Student: What kind of surface does this minibinder cover on its target, a DUF551 domain-containing protein from Streptomycetaceae?

The target is: MVALQTSVTWVDVRERFPEIGMPVAAAITGRYPAEGDDGDRASGEEFWLVRPMYYTDWYETRDGVTHHHCFVDSDEVVRFPYDRDSDDSVTHWAELPTLPGMETHFLGGQDVEPALRRAWQKPAGA

The starting binder is: SIKLTRLVLEQIDLRLELNDKSDAGSDKSEIRSVMKQIKAIKLKIHREISRIRAAGLGEPLENSPAYRIHIPLLFIPVPAMRR

Computed backbone of the complex, before any changes:
């Protein structure tokens, strides 16, 4: 059995934002916060990770503050492009991959089963 | 892991507090403080998961910044308390 493959393009958020509301893979960089009590006061270890997030140009957080041009996690955590005042920031994003042969990330209703059958049985010159 | 379980429970408590304060119309600075704590605890959880993954391989992978930057974050399922 051969795994299905696709490629993604990483875009520097300074060059171009995603479409509003588009789910993306967000590349997040930062430093871990200091641990619990005062046992580890040094600046935290650097990290890099990727999380699914969506981009928006307007978002009001629960504290009543309106933010612009930000990335929102599924649990309402907000991250900003290249934010030097935060423990982390978003530097790059990529469109989430689709199944090979499918041009959409969302399909509903009676179209779902036929599309999945085509994707699984896609003969693409096989 | 006892430490990962404690961190997850702590995040749940913070989120319940966030909901309670939001519903009660609490002072915005208190709400912001809880939001900051939630973000911090999420990073602590990520670090603990990373430590568990490294320990599970017997020896940690190379600690170069370039190598760590390219490793995708895959959350380790929490199977330590299950069969």
């Amino acid at each position: 059995m051969v795994a299905l493959q696709t490629s993604v393009t990483w875009v520097d958020v300074r060059e171009r934002f995603p479409e509003i509301g588009m789910p993306v893979a967000a590349a997040i960089t930062g430093r871990y916060p200091a641990e619990g009590d005062d046992g580890d006061r040094a600046s935290g270890e650097e990290f890099w990770l990727v999380r699914p997030m969506y981009y928006t140009d307007w978002y009001e957080t629960r504290d009543g503050v309106t933010h612009h041009h930000c990335f929102v996690d599924s649990d309402e955590v907000v991250r900003f492009p290249y934010d030097r005042d935060s423990d982390d920031s978003v530097t790059h994003w990529a469109e989430l991959p689709t199944l090979p042969g499918m041009e959409t990330h969302f399909l509903g209703g009676q179209d779902v089963e036929p599309a999945l059958r085509r994707a699984w049985q896609k003969p693409a010159g096989a | 892991s006892i430490k990962l379980t404690r961190l997850v429970l702590e995040q749940i408590d913070l989120r319940l507090e966030l909901n309670d304060k939001s519903d009660a119309g609490s002072d915005k600075s208190e709400i912001r403080s809880v939001m900051k704590q939630i973000k911090a605890i999420k990073l602590k959880i990520h670090r603990e998961i990373s430590r568990i993954r490294a320990a599970g391989l017997g020896e940690p992978l190379e600690n170069s910044p370039a190598y760590r930057i390219h490793i995708p974050l895959l959350f380790i399922p929490v199977p330590a308390m299950r069969r």

Tutor: Its first two helices lie across strands and loops rich in acidic residues, mixed with arginines and aromatic rings. All structures and binding effects here are computed, and none is measured. Each round is compared with the best design so far, the reference.

Student: Binder N19 hydrogen-bonds to target R62, binder K39 pairs with target D88, and binder R47 contacts target Y32 and E35. Does the N19E, K39S, R47Y variant hold on as well as before?

Tutor: No, it is predicted to hold on far less well. No reliable pose emerges, though removing two salt bridges is a plausible cause.

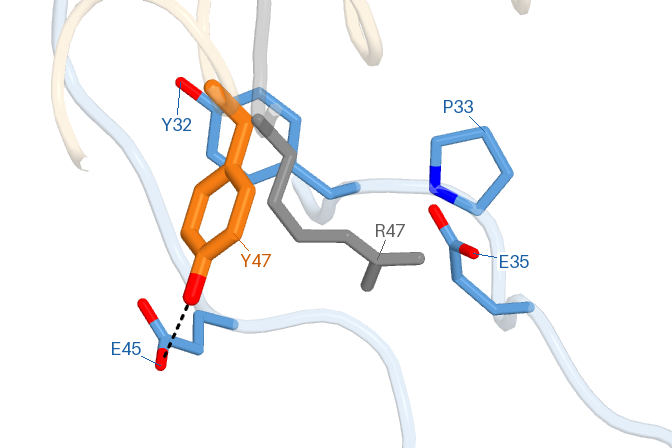
R47Y near target Y32 and E35, with the old side chain gray, the new one orange and target residues blue. Only one of the repeated predictions is pictured each time, with dashes for its possible hydrogen bonds; the text follows the consensus of the predictions, so the two can differ.

Student: Binder K28 rests against target D63. Is binding better after K28H plus R47L, which again replaces the partner of target E35?

Tutor: It's predicted to be worse. The placement is uncertain, but losing positive charges beside acidic residues may hurt.

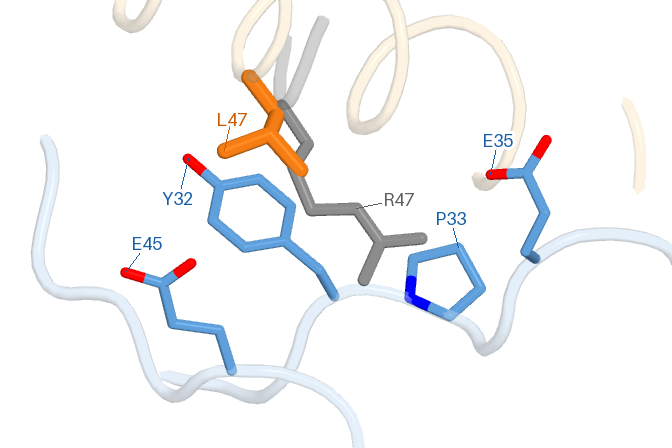
R47L beside target Y32, P33 and E35.

Student: Binder L18 touches target R62, binder K42 pairs with target D73 and D75, and binder L43 meets target F47. If I introduce L18T, K42R and L43Y, does binding go down?

Tutor: Yes, predicted binding drops sharply. Without a dependable pose, I can't explain the loss through contacts.

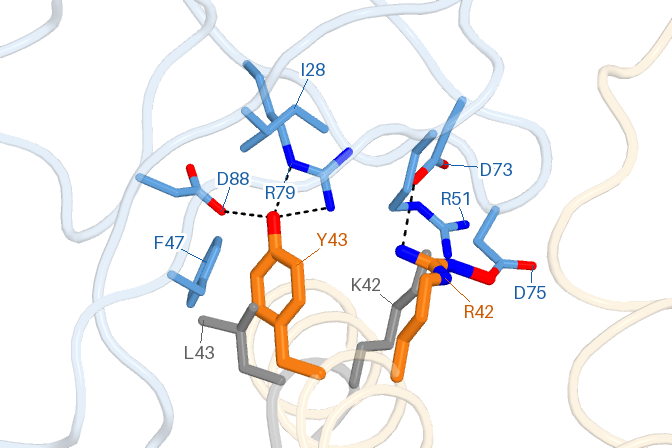
K42R and L43Y among target F47, D73 and D75.

Student: Binder K39 contacts target V77, S86 and D88, while I69, in the binder's third helix, has no steady partner. Does the K39H, I69T variant hold on as well?

Tutor: No, its predicted hold is weaker. The pose is unresolved, but a shorter, mostly neutral histidine probably cannot keep lysine's salt bridge.

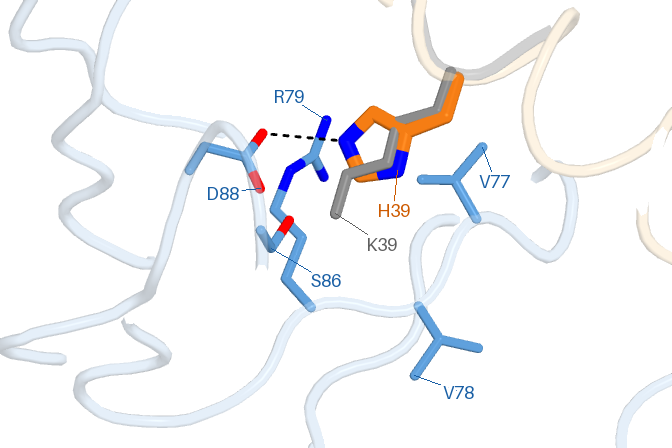
K39H near target V77, S86 and D88.

Student: Binder L43 lies against target F47 and D87, and binder L73 has no lasting contact. Is binding better after L43E and L73V?

Tutor: No, it's computed to be worse. There is no trustworthy pose, although glutamate seems ill suited to a spot between an aromatic ring and an aspartate.

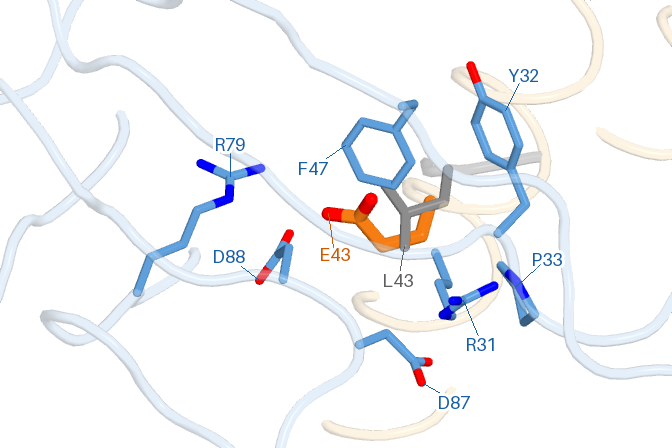
L43E overlaid on the earlier pose, near target F47 and D87.

Student: Binder N19 hydrogen-bonds to target R62, while binder P72, in the third helix, and M81, in the tail, touch nothing steadily. If I introduce N19M, P72L and M81W, does binding go down?

Tutor: No, predicted binding rises greatly, and all three replacements enter the reference. The pose shifts: binder L72 settles against target A115, L116 and A119, binder W81 joins it on L116, and binder M19 only grazes target R62. Covering that hydrophobic target helix probably helps, as might removing a proline from a binder helix, but no replacement is tested alone.

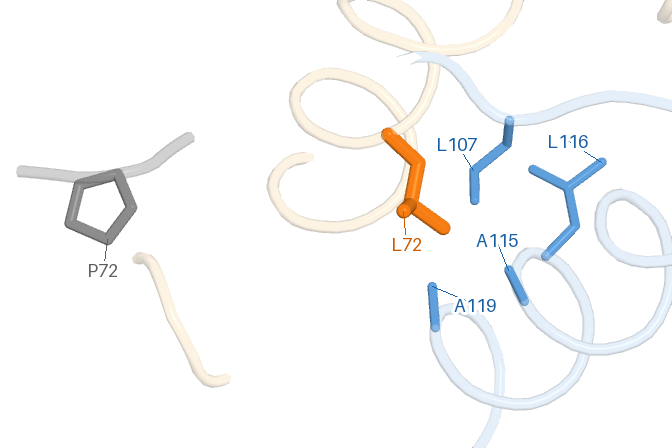
P72L near target A115, L116 and A119, with the old binder overlaid on the new pose.

Student: Binder L74 now sits against target R51 and P52, and binder F75 against target P52, H105 and F106. Does the L74G, F75W variant hold on as well?

Tutor: No, its modelled hold is far weaker. The pose moves, binder G74 scarcely reaches the target, and binder W75 keeps only target P52. Glycine may both remove packing and loosen the helix.

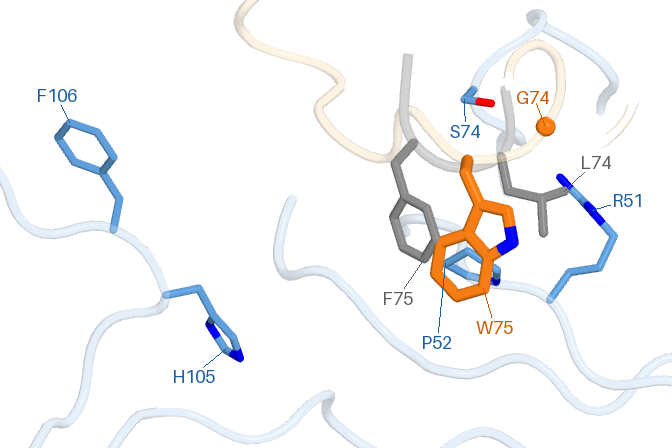
L74G and F75W near target R51, P52 and F106.

Student: Binder R32 pairs with target D63. In the binder's tail, A80 skims target V112 and W81 covers target L116. Is binding better after R32E, A80L and W81D?

Tutor: It's predicted to be far worse. No clear pose forms, but one new acid could repel target D63 while the other sacrifices hydrophobic packing.

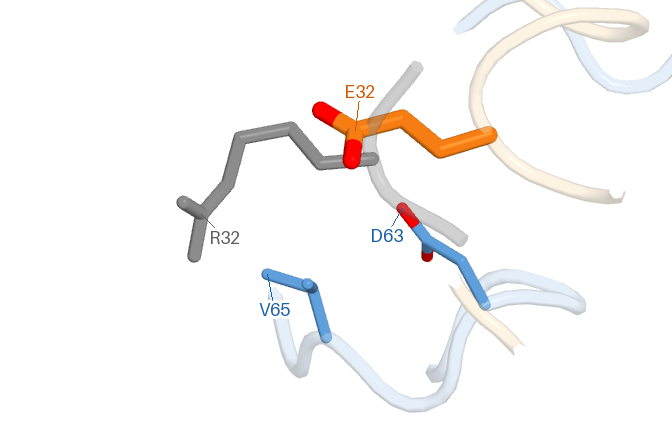
R32E beside target D63 and V65.

Student: Binder H46 hydrogen-bonds to target Y32, binder P65 touches target W120, and binder F75 meets target P52 and F106. If I introduce H46D, P65A and F75N, does binding go down?

Tutor: Yes, it falls steeply in the prediction. With the placement uncertain and several contacts at stake, I can't single out a replacement.

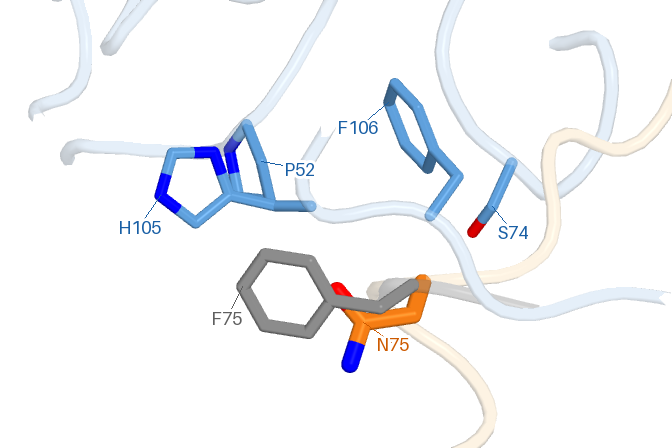
F75N overlaid on the earlier pose, near target P52, H105 and F106.

Student: Binder H46 lies on target Y32 and L49, binder I69 on target L116, A119 and W120, and binder L74 on target R51 and P52. Does the H46I, I69L, L74I variant hold on as well?

Tutor: No, it is expected to hold on far less well. The pose is unreliable, but isoleucine cannot make histidine's side-chain hydrogen bond, and altered branching may disturb the other sites.

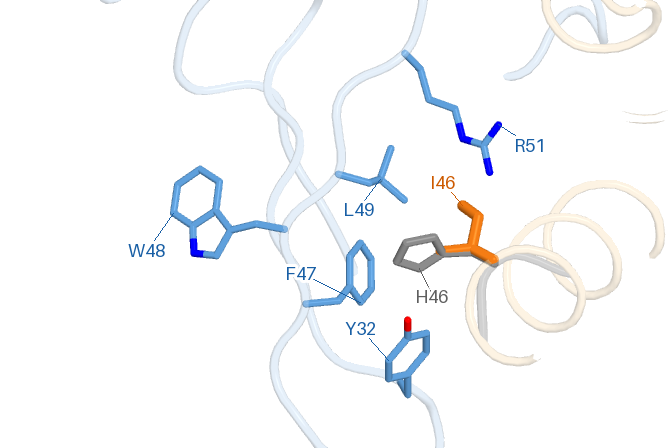
H46I overlaid on the earlier pose, near target Y32 and L49.

Student: Binder K42 bridges target D73 and D75, and P77, in the binder's tail, touches target F106. Is binding better after K42Y and P77V?

Tutor: No, it's computed to be much worse. Binder Y42 leans on target L49 and R51, and binder V77 just brushes target S74. The new packing apparently cannot repay the lost salt bridges and proline contact.

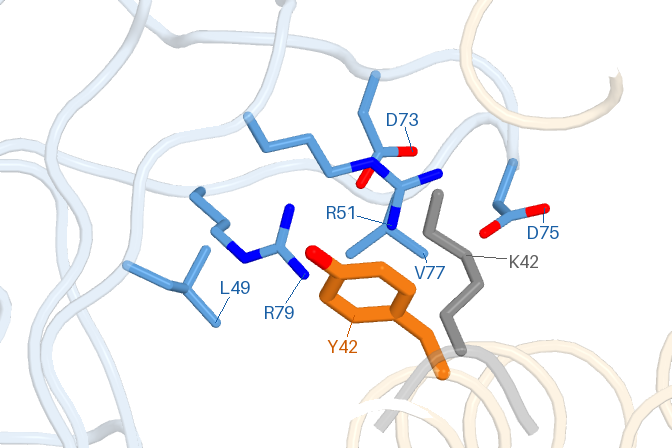
K42Y among target L49, R51, D73 and D75.

Student: Binder H46 and R47 both touch target Y32, and binder P65 meets target W120. If I introduce H46Y, R47N and P65E, does binding go down?

Tutor: Yes, predicted binding drops a long way. Disturbed packing around target Y32 is possible, but there is no firm pose to show it.

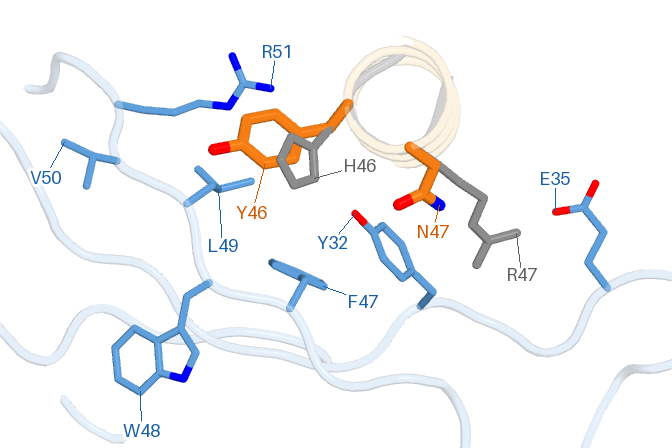
H46Y and R47N overlaid on the earlier pose, near target Y32, E35 and L49.

Student: With binder P65 on target W120 and binder L74 on target R51 and P52, does the P65A, L74E variant hold on as well?

Tutor: No, its predicted hold is much weaker. Binder A65 loses steady contact. Binder E74 keeps its backbone hydrogen bond to target S74, but leaves P52 and sits near target D75, so repulsion may compound the lost packing.

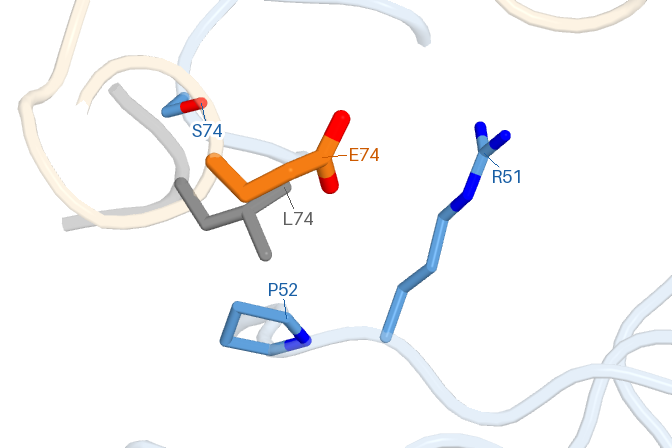
L74E beside target R51, P52 and S74.

Student: Q11, in the binder's first helix, hydrogen-bonds to target D75, and binder K42 pairs with target D73 and D75. Is binding better after Q11R and K42R?

Tutor: It's modelled as far worse. Both arginines form salt bridges, yet binder R42 loses its packing against target V77, the pose shifts, and binder P65 leaves target W120. The charge seems suitable, but the bulkier groups may not fit.

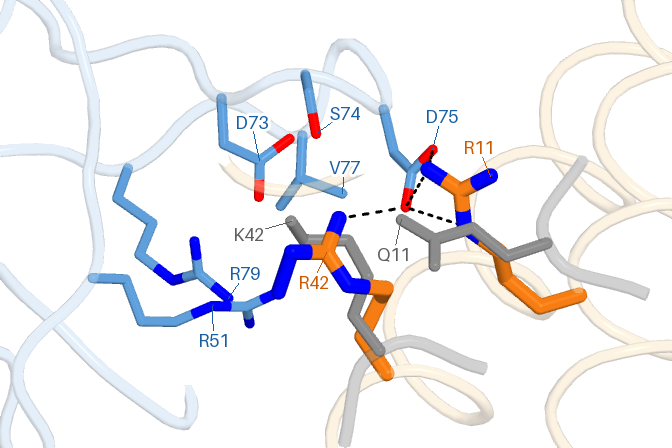
Q11R and K42R near target D73, D75 and V77.

Student: Binder R47 touches target Y32, binder R68 hydrogen-bonds to the target backbone at A119 and Q121, and binder L74 meets target R51. If I introduce R47K, R68Y and L74R, does binding go down?

Tutor: Yes, the predicted drop is large. No pose is convincing, but the binder may lose those hydrogen bonds, and its R74 could repel target R51.

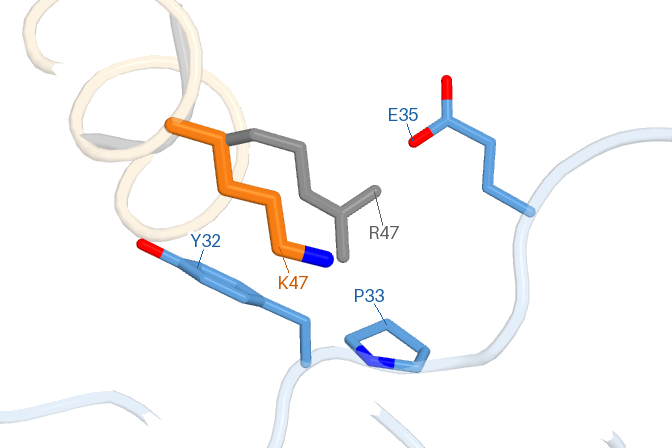
R47K overlaid on the earlier pose, near target Y32 and E35.

Student: Binder Q11 hydrogen-bonds to target D75, while P79, in the binder's tail, grazes target R62 and E76. Does the Q11K, P79S variant hold on as well?

Tutor: Yes, and it is predicted to hold on better, so both replacements join the reference. Binder K11 lies against target D75 and forms a salt bridge, while binder S79 stays peripheral. The charge pair may help, though serine's share cannot be separated.

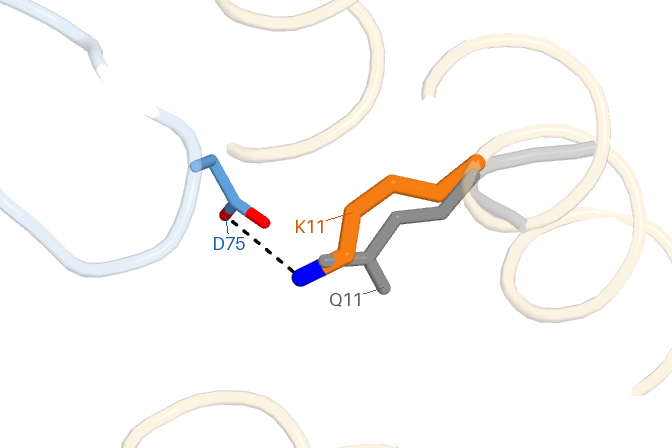
Q11K beside target D75.

Student: Binder T5 has no steady partner, and V78, in the binder's tail, rests on target D75 and E76. Is binding better after T5E and V78L?

Tutor: Not better; the prediction is about unchanged, and the reference stays. Binder E5 hardly reaches target W120. Binder L78 still touches target E76 and keeps a backbone hydrogen bond to target S74, which probably depends little on the side chain.

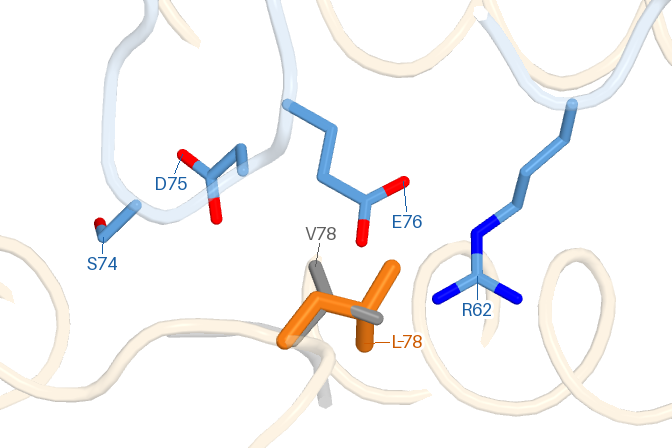
V78L near target S74, D75 and E76.

Student: S33 and A54, in the binder's second helix, make no steady contact. If I introduce S33A and A54E with V78L, again beside target D75 and E76, does binding go down?

Tutor: No, predicted binding holds roughly steady, and nothing is carried forward. Binder A33 and E54 remain off the interface, while binder L78 touches target R62 and E76 and retains its backbone bond. Either hydrophobic residue seems acceptable there.

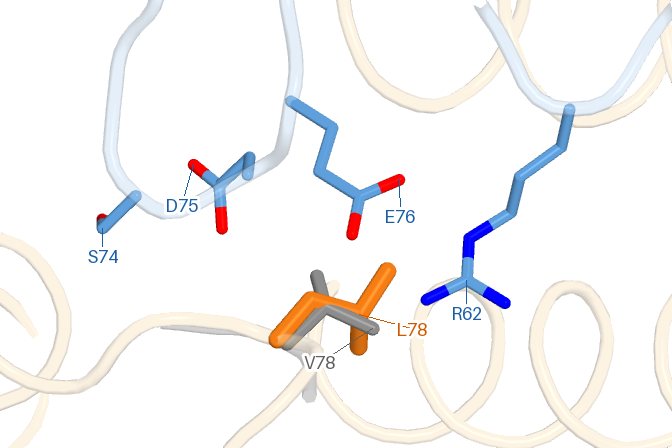
V78L near target R62, S74 and E76.

Student: Binder K11 pairs with target D75, and binder F75 nestles against target P52, H105 and F106. Does the K11L, F75N variant hold on as well?

Tutor: Yes, about as well in the prediction, so the reference stands. The salt bridge and ring packing disappear, but binder N75 keeps the backbone hydrogen bond with target L107, and binder R15 gains one to the backbone of target S74. That may compensate, and neither old side chain appears indispensable.

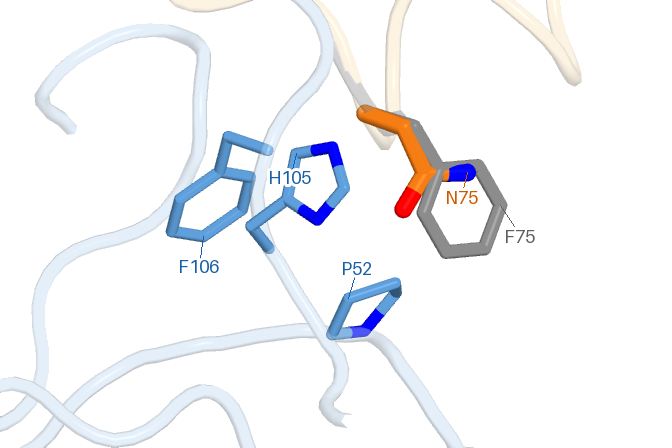
F75N beside target P52, H105 and F106.

Student: Which design comes out best overall?

Tutor: The one from round sixteen, carrying Q11K, N19M, P72L, P79S and M81W. It is predicted to bind far better than the start, with a confidently modelled interface.

Its sequence is: SIKLTRLVLEKIDLRLELMDKSDAGSDKSEIRSVMKQIKAIKLKIHREISRIRAAGLGEPLENSPAYRIHILLLFIPVSAWRR

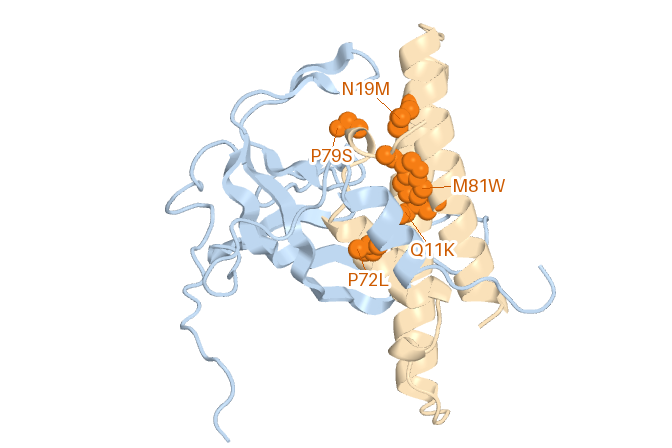
The final complex, with the target pale blue, the binder pale orange and side chains that differ from the start as orange spheres.

Student: So what does this target want from a binder?

Tutor: The predictions favor positive side chains facing its acids: binder R32 at target D63, binder K39 at target D88, and binder K42 at target D73 and D75. Lysine at binder position 11 suits D75 too, though it seems optional. They also favor keeping binder L43 against target F47, and binder H46, which both packs and hydrogen-bonds, against target Y32.

On the target helix around L116, they favor hydrophobic cover from binder I69, L72 and W81, while binder L74 covers target R51 and P52. Binder positions 75 and 78 tolerate some change, with their backbone hydrogen bonds intact.

They disfavor acids at binder positions 32, 43 and 74, bulkier residues at 42, and replacing binder H46 or L74. Because every round combines replacements, each of these preferences remains an inference.